Side-chain replacements in a minibinder against Mpal_0949

An arginine on a strand of the target, UPF0179 protein Mpal_0949 from Methanosphaerula palustris, played a double role at the binding site. It formed a salt bridge with a glutamate of the starting design, an 88-residue helical minibinder, and also lay against one of its isoleucines. All structures and binding outcomes here were predicted from modelled complexes, not measured.

Target: MAEIKSKVTLIGAMLARPGLEFIYEGELPACEQCKVRKACNNLKVGRKYRVLSIRATVHGCSVHLNGACAVEIVESPMVGLIKADLAIANSRILPDLSCTQSECKSYPLCHPDGVVSGERYMVSEVLGNAPDHCDKGRSLKLVELLPI

Starting design: MKEEVLRLAREAKAAFDKGDKEKGEEIFKKVNALMPEFRQEVVDNFGELESPKKAAKALAALLIVFKEYKEGLITPESYIAMVLQALQ

Backbone model:
């Protein structure tokens, strides 16, 4: 069973809220001399994160006008549709994002935010049947995906 | 069932905002107990929702929040805040 790993980082104090999602874009040059650099820049570039909680401490930051706030984060899980024969808990899959039917009601589940073409993901949980019929005749299951 | 979840979540938030942790957590337990059935209702009625993108985000958020609480990662207050954010 997959276990969610949390860590602490710093984000702009004005942005910090439980449930905030963001993509880490890397270290800024101003961060090189910052005394909290390690705590602020301890993430993987290009990965999507989700804030779980806010700690009260605010640190001075040359990037954020009202300072930086310590937050507890995880890599953001994603919910999407995959072929039923691939929907096996704890398996690794390559999501098929080739469907172009953008007017389909399930399109956002077939193209979940945070899933990148060509990258593999862990199926951390099989959630159930697809909520609607696939016009392309695919048998699909609703799953939770985690980055690897 | 969305309206009942929202009503309870708003009550819990009001209690937490006043510092009444005991009351907030009591109401939170009611919200959390409804979550599996409400989640299934969202899945079952997915085709009737107004916006597929909004529906997908709400479903994902509810599934994530429930699992995060079960794994001890978030507090009842954060759970309520995230549910309200997901359901508007």
């Amino acid at each position: 069973m997959a276990e969610i790993k949390s860590k602490v980082t710093l984000i702009g104090a004005m942005l910090a809220r439980p449930g905030l999602e963001f993509i880490y874009e890397g270290e800024l040059p101003a961060c090189e001399q910052c005394k909290v650099r390690k705590a602020c820049n301890n993430l993987k570039v290009g990965r999507k994160y989700r804030v779980l909680s806010i700690r009260a401490t605010v640190h001075g930051c040359s990037v954020h006008l009202n300072g930086a706030c310590a937050v507890e984060i995880v890599e953001s899980p994603m919910v999407g549709l995959i072929k039923a024969d691939l929907a096996i808990a704890n398996s690794r899959i390559l999501p098929d994002l080739s469907c172009t039917q953008s007017e389909c009601k399930s399109y956002p589940l077939c193209h979940p935010d945070g899933v990148v073409s060509g990258e593999r993901y862990m199926v951390s949980e099989v959630l159930g049947n697809a909520p609607d019929h696939c016009d392309k005749g695919r048998s699909l299951k609703l799953v939770e995906l985690l980055p690897i | 069932m969305k309206e009942e979840v929202l009503r309870l979540a708003r009550e819990a938030k009001a209690a937490f905002d006043k510092g009444d942790k005991e009351k907030g957590e009591e109401i939170f337990k009611k919200v959390n107990a409804l979550m599996p059935e409400f989640r299934q209702e969202v899945v079952d009625n997915f085709g009737e929702l107004e916006s597929p993108k909004k529906a997908a985000k709400a479903l994902a958020a509810l599934l994530i929040v429930f699992k995060e609480y079960k794994e001890g990662l978030i507090t009842p207050e954060s759970y309520i805040a995230m549910v309200l954010q997901a359901l508007q």

1. A9L/A58V/K67R was predicted to be neutral, leaving the starting design as the incumbent, or running best. Binder positions 9 and 58 had no lasting target contact before or after. On helix 3, arginine preserved the positive charge and the salt bridge to target E144, although the binder shifted on the target.

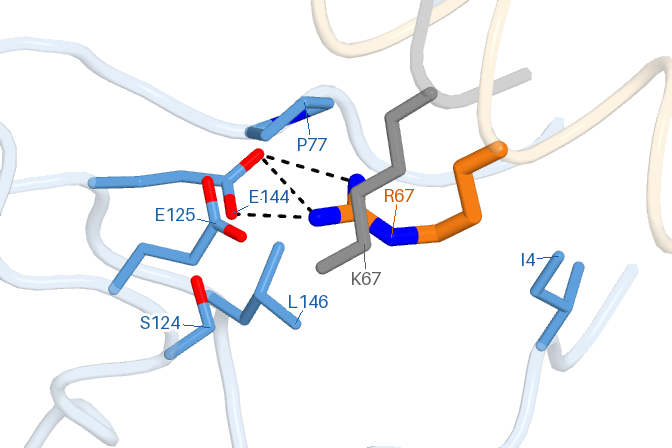
Binder K67R is shown near target E125, E144 and L146, with the old side chain gray, the new one orange and target residues blue. The close-ups each come from a single predicted structure, whose polar contacts are dashed; only those that persist from model to model count as bonds in the text.

2. I74L underperformed in silico. This loop isoleucine had rested against target L52, whereas leucine made no stable contact and the binder moved. Since the two side chains are isomers, branching probably mattered more than hydrophobicity.

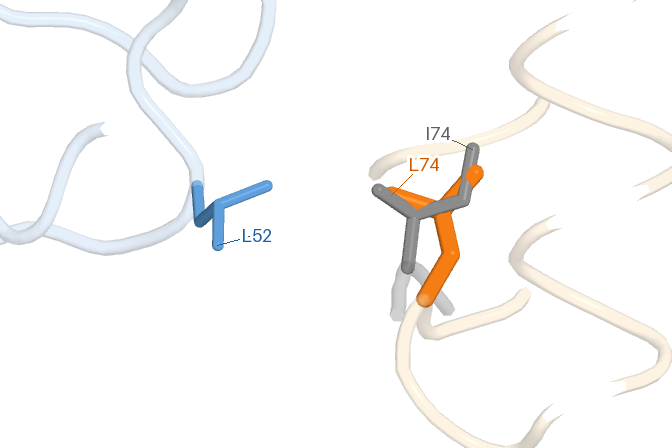
Binder I74L is shown with target L52.

3. F66R was slightly superior by the score and became the incumbent. Neither side chain at this helix 3 position consistently touched the target, and binder G47 lost its backbone hydrogen bond to target K105. The contacts did not explain the gain.

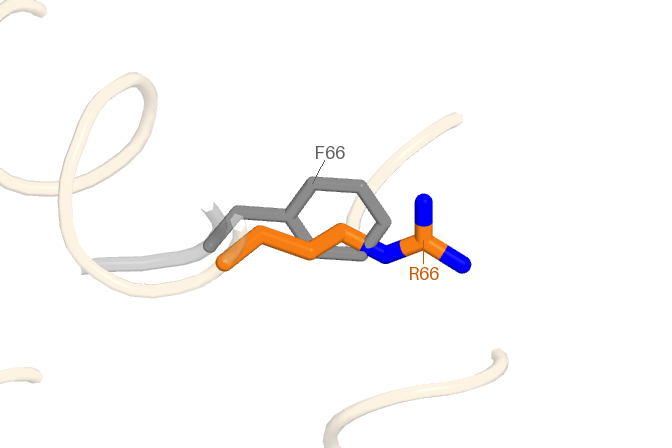
Binder F66R is shown with the old binder overlaid on the new pose and no target residue near enough to draw.

4. L49W/E68Q/I74L left the modelled interaction about as strong as before and was not kept. Binder Q68 replaced the salt bridge to target R50 with a hydrogen bond. In the binder's loops, W49 lost a faint contact with target K105, and L74 left target L52 to graze R50. The binder shifted and its D17 paired with target R17, possibly offsetting those losses.

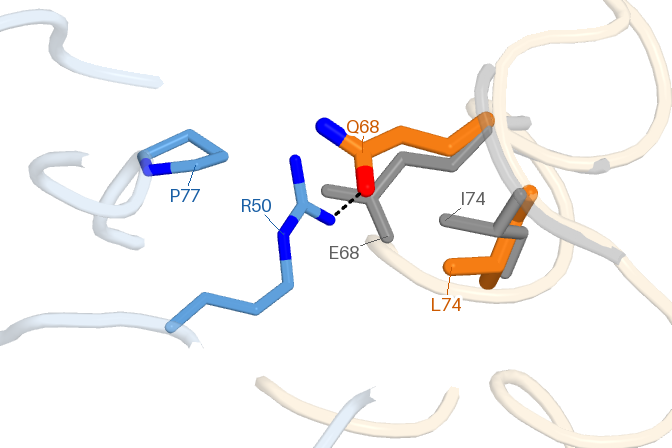
Binder E68Q and I74L are shown near target R50 and P77, with the old binder overlaid on the new pose.

5. With A56T, the modelled interaction got weaker. Alanine on helix 3 had touched target V79, and threonine reached L109 as well. The extra contact brought no net benefit, perhaps because a larger, partly polar side chain fitted this hydrophobic patch poorly.

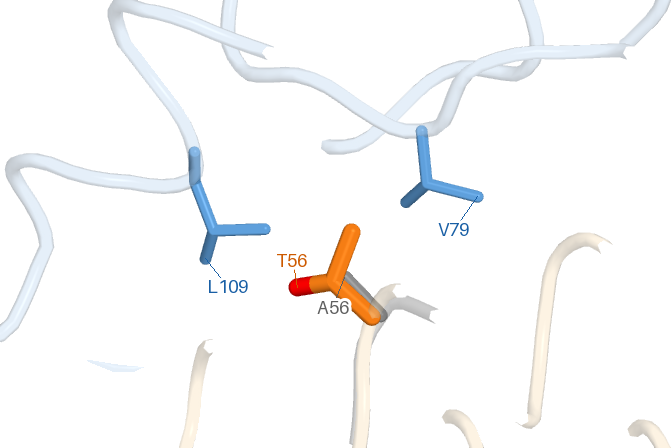
Binder A56T is shown with target V79 and L109.

6. F46L/K53R/L73W was inferior by the score. On helix 2, the smaller L46 retained target P131 and L142 but lost L109. Binder R53 kept lysine's contacts with target P108 and D113, while loop residue W73 held target I4 and exchanged L52 for V74. Disturbed hydrophobic packing was a plausible cause, but no replacement was tested alone.

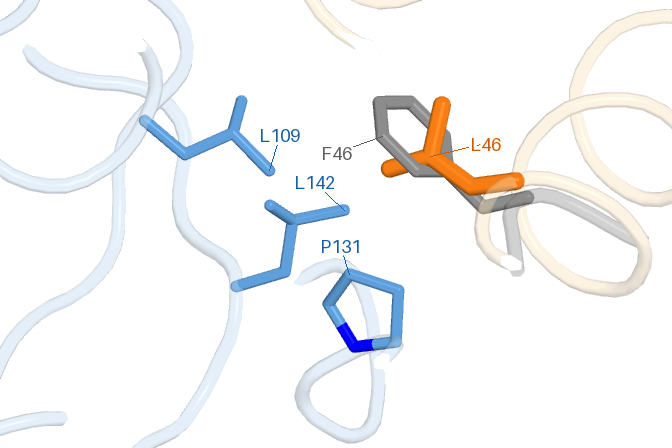
Binder F46L is shown with target L109, P131 and L142.

7. I64Y was predicted to be deleterious. Isoleucine on helix 3 had sat against target R50 and P77. Tyrosine kept P77, lost R50 and extended to target I4, E144 and L146. Despite that wider reach, the ring may have been too bulky for the helix to settle well.

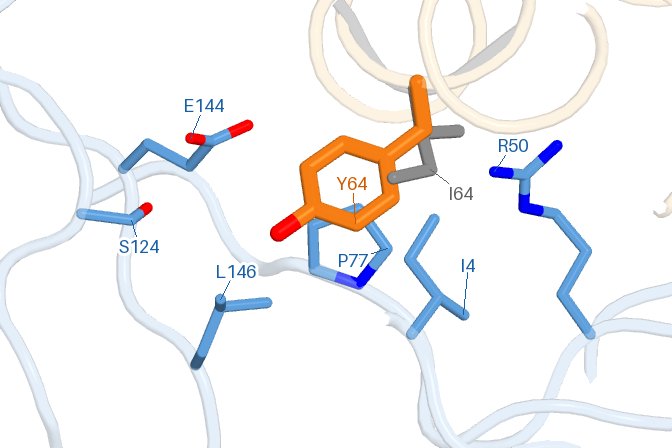
Binder I64Y is shown among target I4, R50, P77, E144 and L146.

8. F46M/A56Y/L63N underperformed by a wide margin in silico. The mutant could not be placed reliably on the target, so its contacts were unknown. The original residues had covered target V79, L109, L127, P131, L142 and E144. Losing a ring, enlarging a small residue and making a leucine polar could each have disrupted packing on this mostly nonpolar surface.

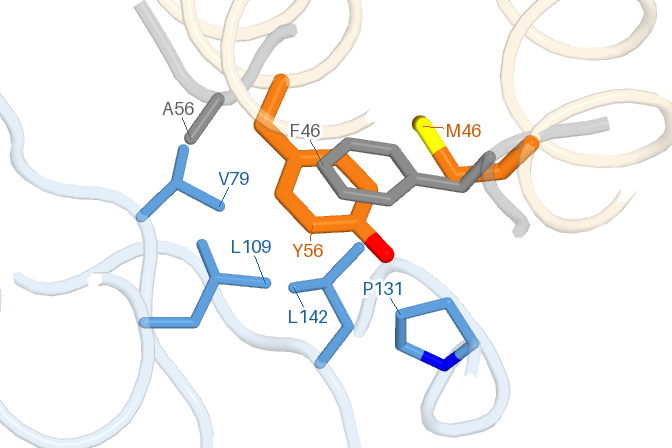
Binder A56Y and F46M are shown with target V79, L109, P131 and L142.

9. M82L weakened the modelled interaction. Methionine on helix 4 had spanned target P18, G19 and L52, but leucine reached only P18. The salt bridge from binder E68 to target R50 also disappeared. Methionine's longer, flexible chain probably followed this surface better.

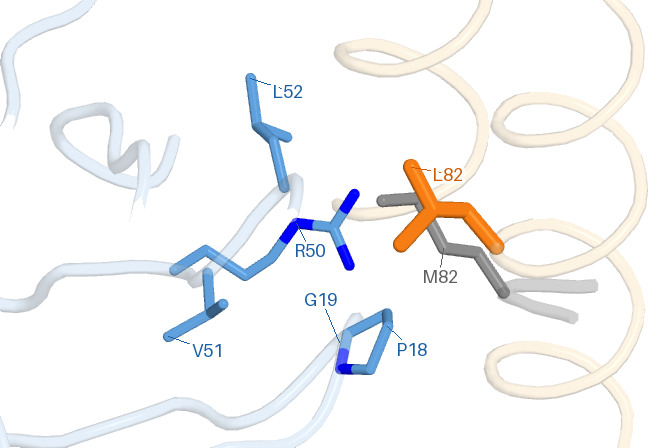
Binder M82L is shown near target P18, G19 and L52.

10. I64A far outperformed the incumbent in silico and was carried forward with F66R. Alanine touched target R50 and P77 just as isoleucine had, so the contacts alone did not account for the gain. Together with the tyrosine result, it suggested a tight spot suited to a small side chain. Alanine's preference for helices may also have helped.

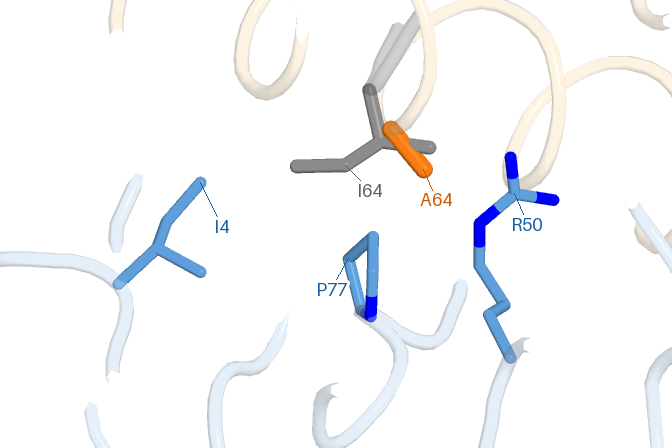
Binder I64A is shown with target I4, R50 and P77.

11. L63H was inferior to the new incumbent by the score. Histidine on helix 3 formed a hydrogen bond to target E144 but gave up leucine's contact with target L127. Binder R39 also replaced K67 as the salt-bridge partner of E144. The added polar bond apparently did not repay the lost hydrophobic packing.

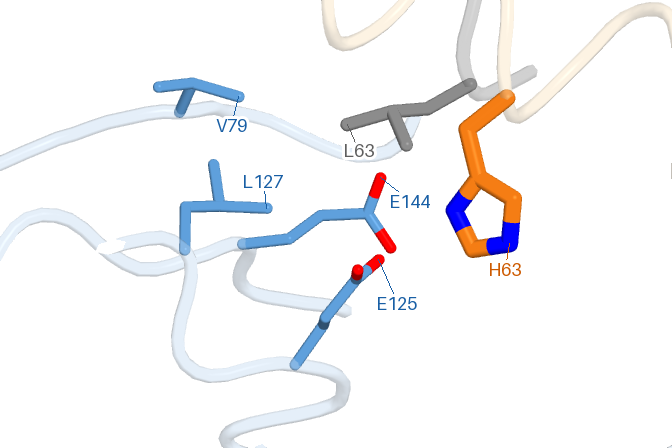
Binder L63H is shown with target V79, E125, L127 and E144.

12. For F46V/A56Q/A64W, the predicted effect was deleterious. Binder V46 lost target L142, while Q56 added hydrogen bonds to the target backbone at V79 and P108. Binder W64 left target R50, spread onto M1, I4 and L146, and hydrogen-bonded to E144, which lost its salt bridge with binder K67. Crowding at 56 and 64 would fit the earlier mutants, though the effects could not be separated.

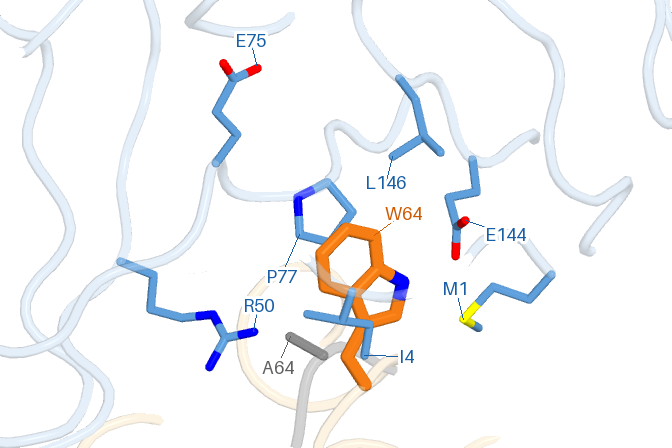
Binder A64W is shown among target M1, I4, R50, P77, E144 and L146.

13. Q85E made no clear difference in silico and was not adopted. Glutamine had hydrogen-bonded to target R17 and the backbone of P18 and G19. Glutamate, whose side chain lacks the amide donor, formed a salt bridge with R17 instead, in what seemed an even trade.

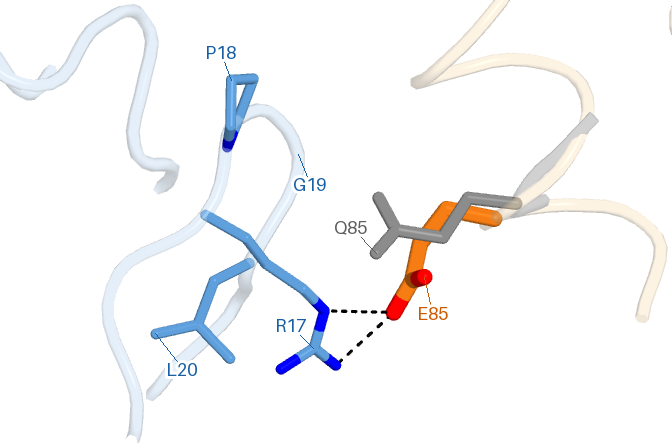
Binder Q85E is shown with target R17, P18, G19 and L20.

14. P52L/K67R/S78D was predicted to be beneficial and was kept. On helix 3, binder L52 retained proline's contacts with target K105 and L109 and added S106 and P131. Binder R67 maintained the salt bridge to target E144 and also lay against I4 and L146. Position 78 had no persistent contact with either side chain. Broader packing at 52 or 67 was a plausible explanation, but neither was isolated, and K67R had earlier been part of a neutral mutant.

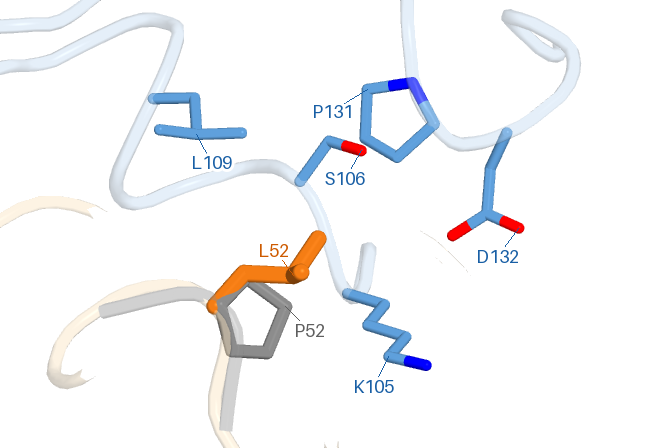
Binder P52L is shown near target K105, S106, L109 and P131.

The best design overall was P52L/I64A/F66R/K67R/S78D, which far outperformed the starting design in silico and had a confidently modelled interface.

Final design: MKEEVLRLAREAKAAFDKGDKEKGEEIFKKVNALMPEFRQEVVDNFGELESLKKAAKALAALLAVRREYKEGLITPEDYIAMVLQALQ

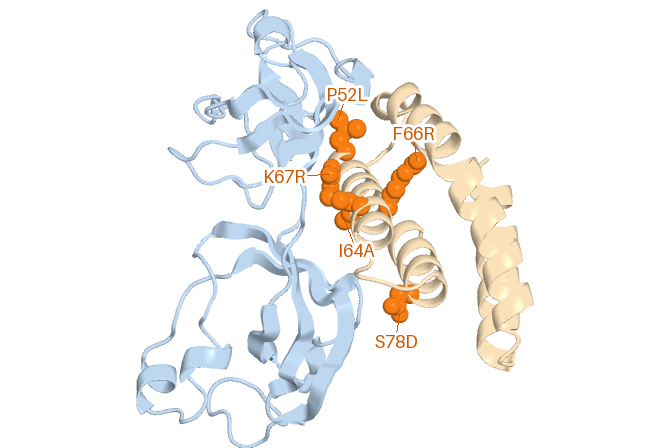
The final complex is shown with the target pale blue, the binder pale orange and side chains that differ from the start as orange spheres.

For this target, the predictions favored a binder with small side chains at key points on helix 3, most clearly alanine at 64 against target R50 and P77, and also alanine at 56 against target V79. Larger hydrophobic residues carried the surrounding interface: binder F46 on target L109, P131 and L142, binder L63 on target L127, and binder M82 on target P18 and G19. Leucine at binder 52 and arginine at 67 were favored only as part of a combination.

Complementary charges completed the modelled site, with binder R39, R67 and E68 pairing with target E125, E144 and R50, respectively. The predictions argued against added bulk at binder 56 or 64, polar residues at 63, and leucine at 74 or 82. They also disfavored replacing F46, though only in mutants with other replacements. Touching more target residues was not enough to make the modelled interaction stronger.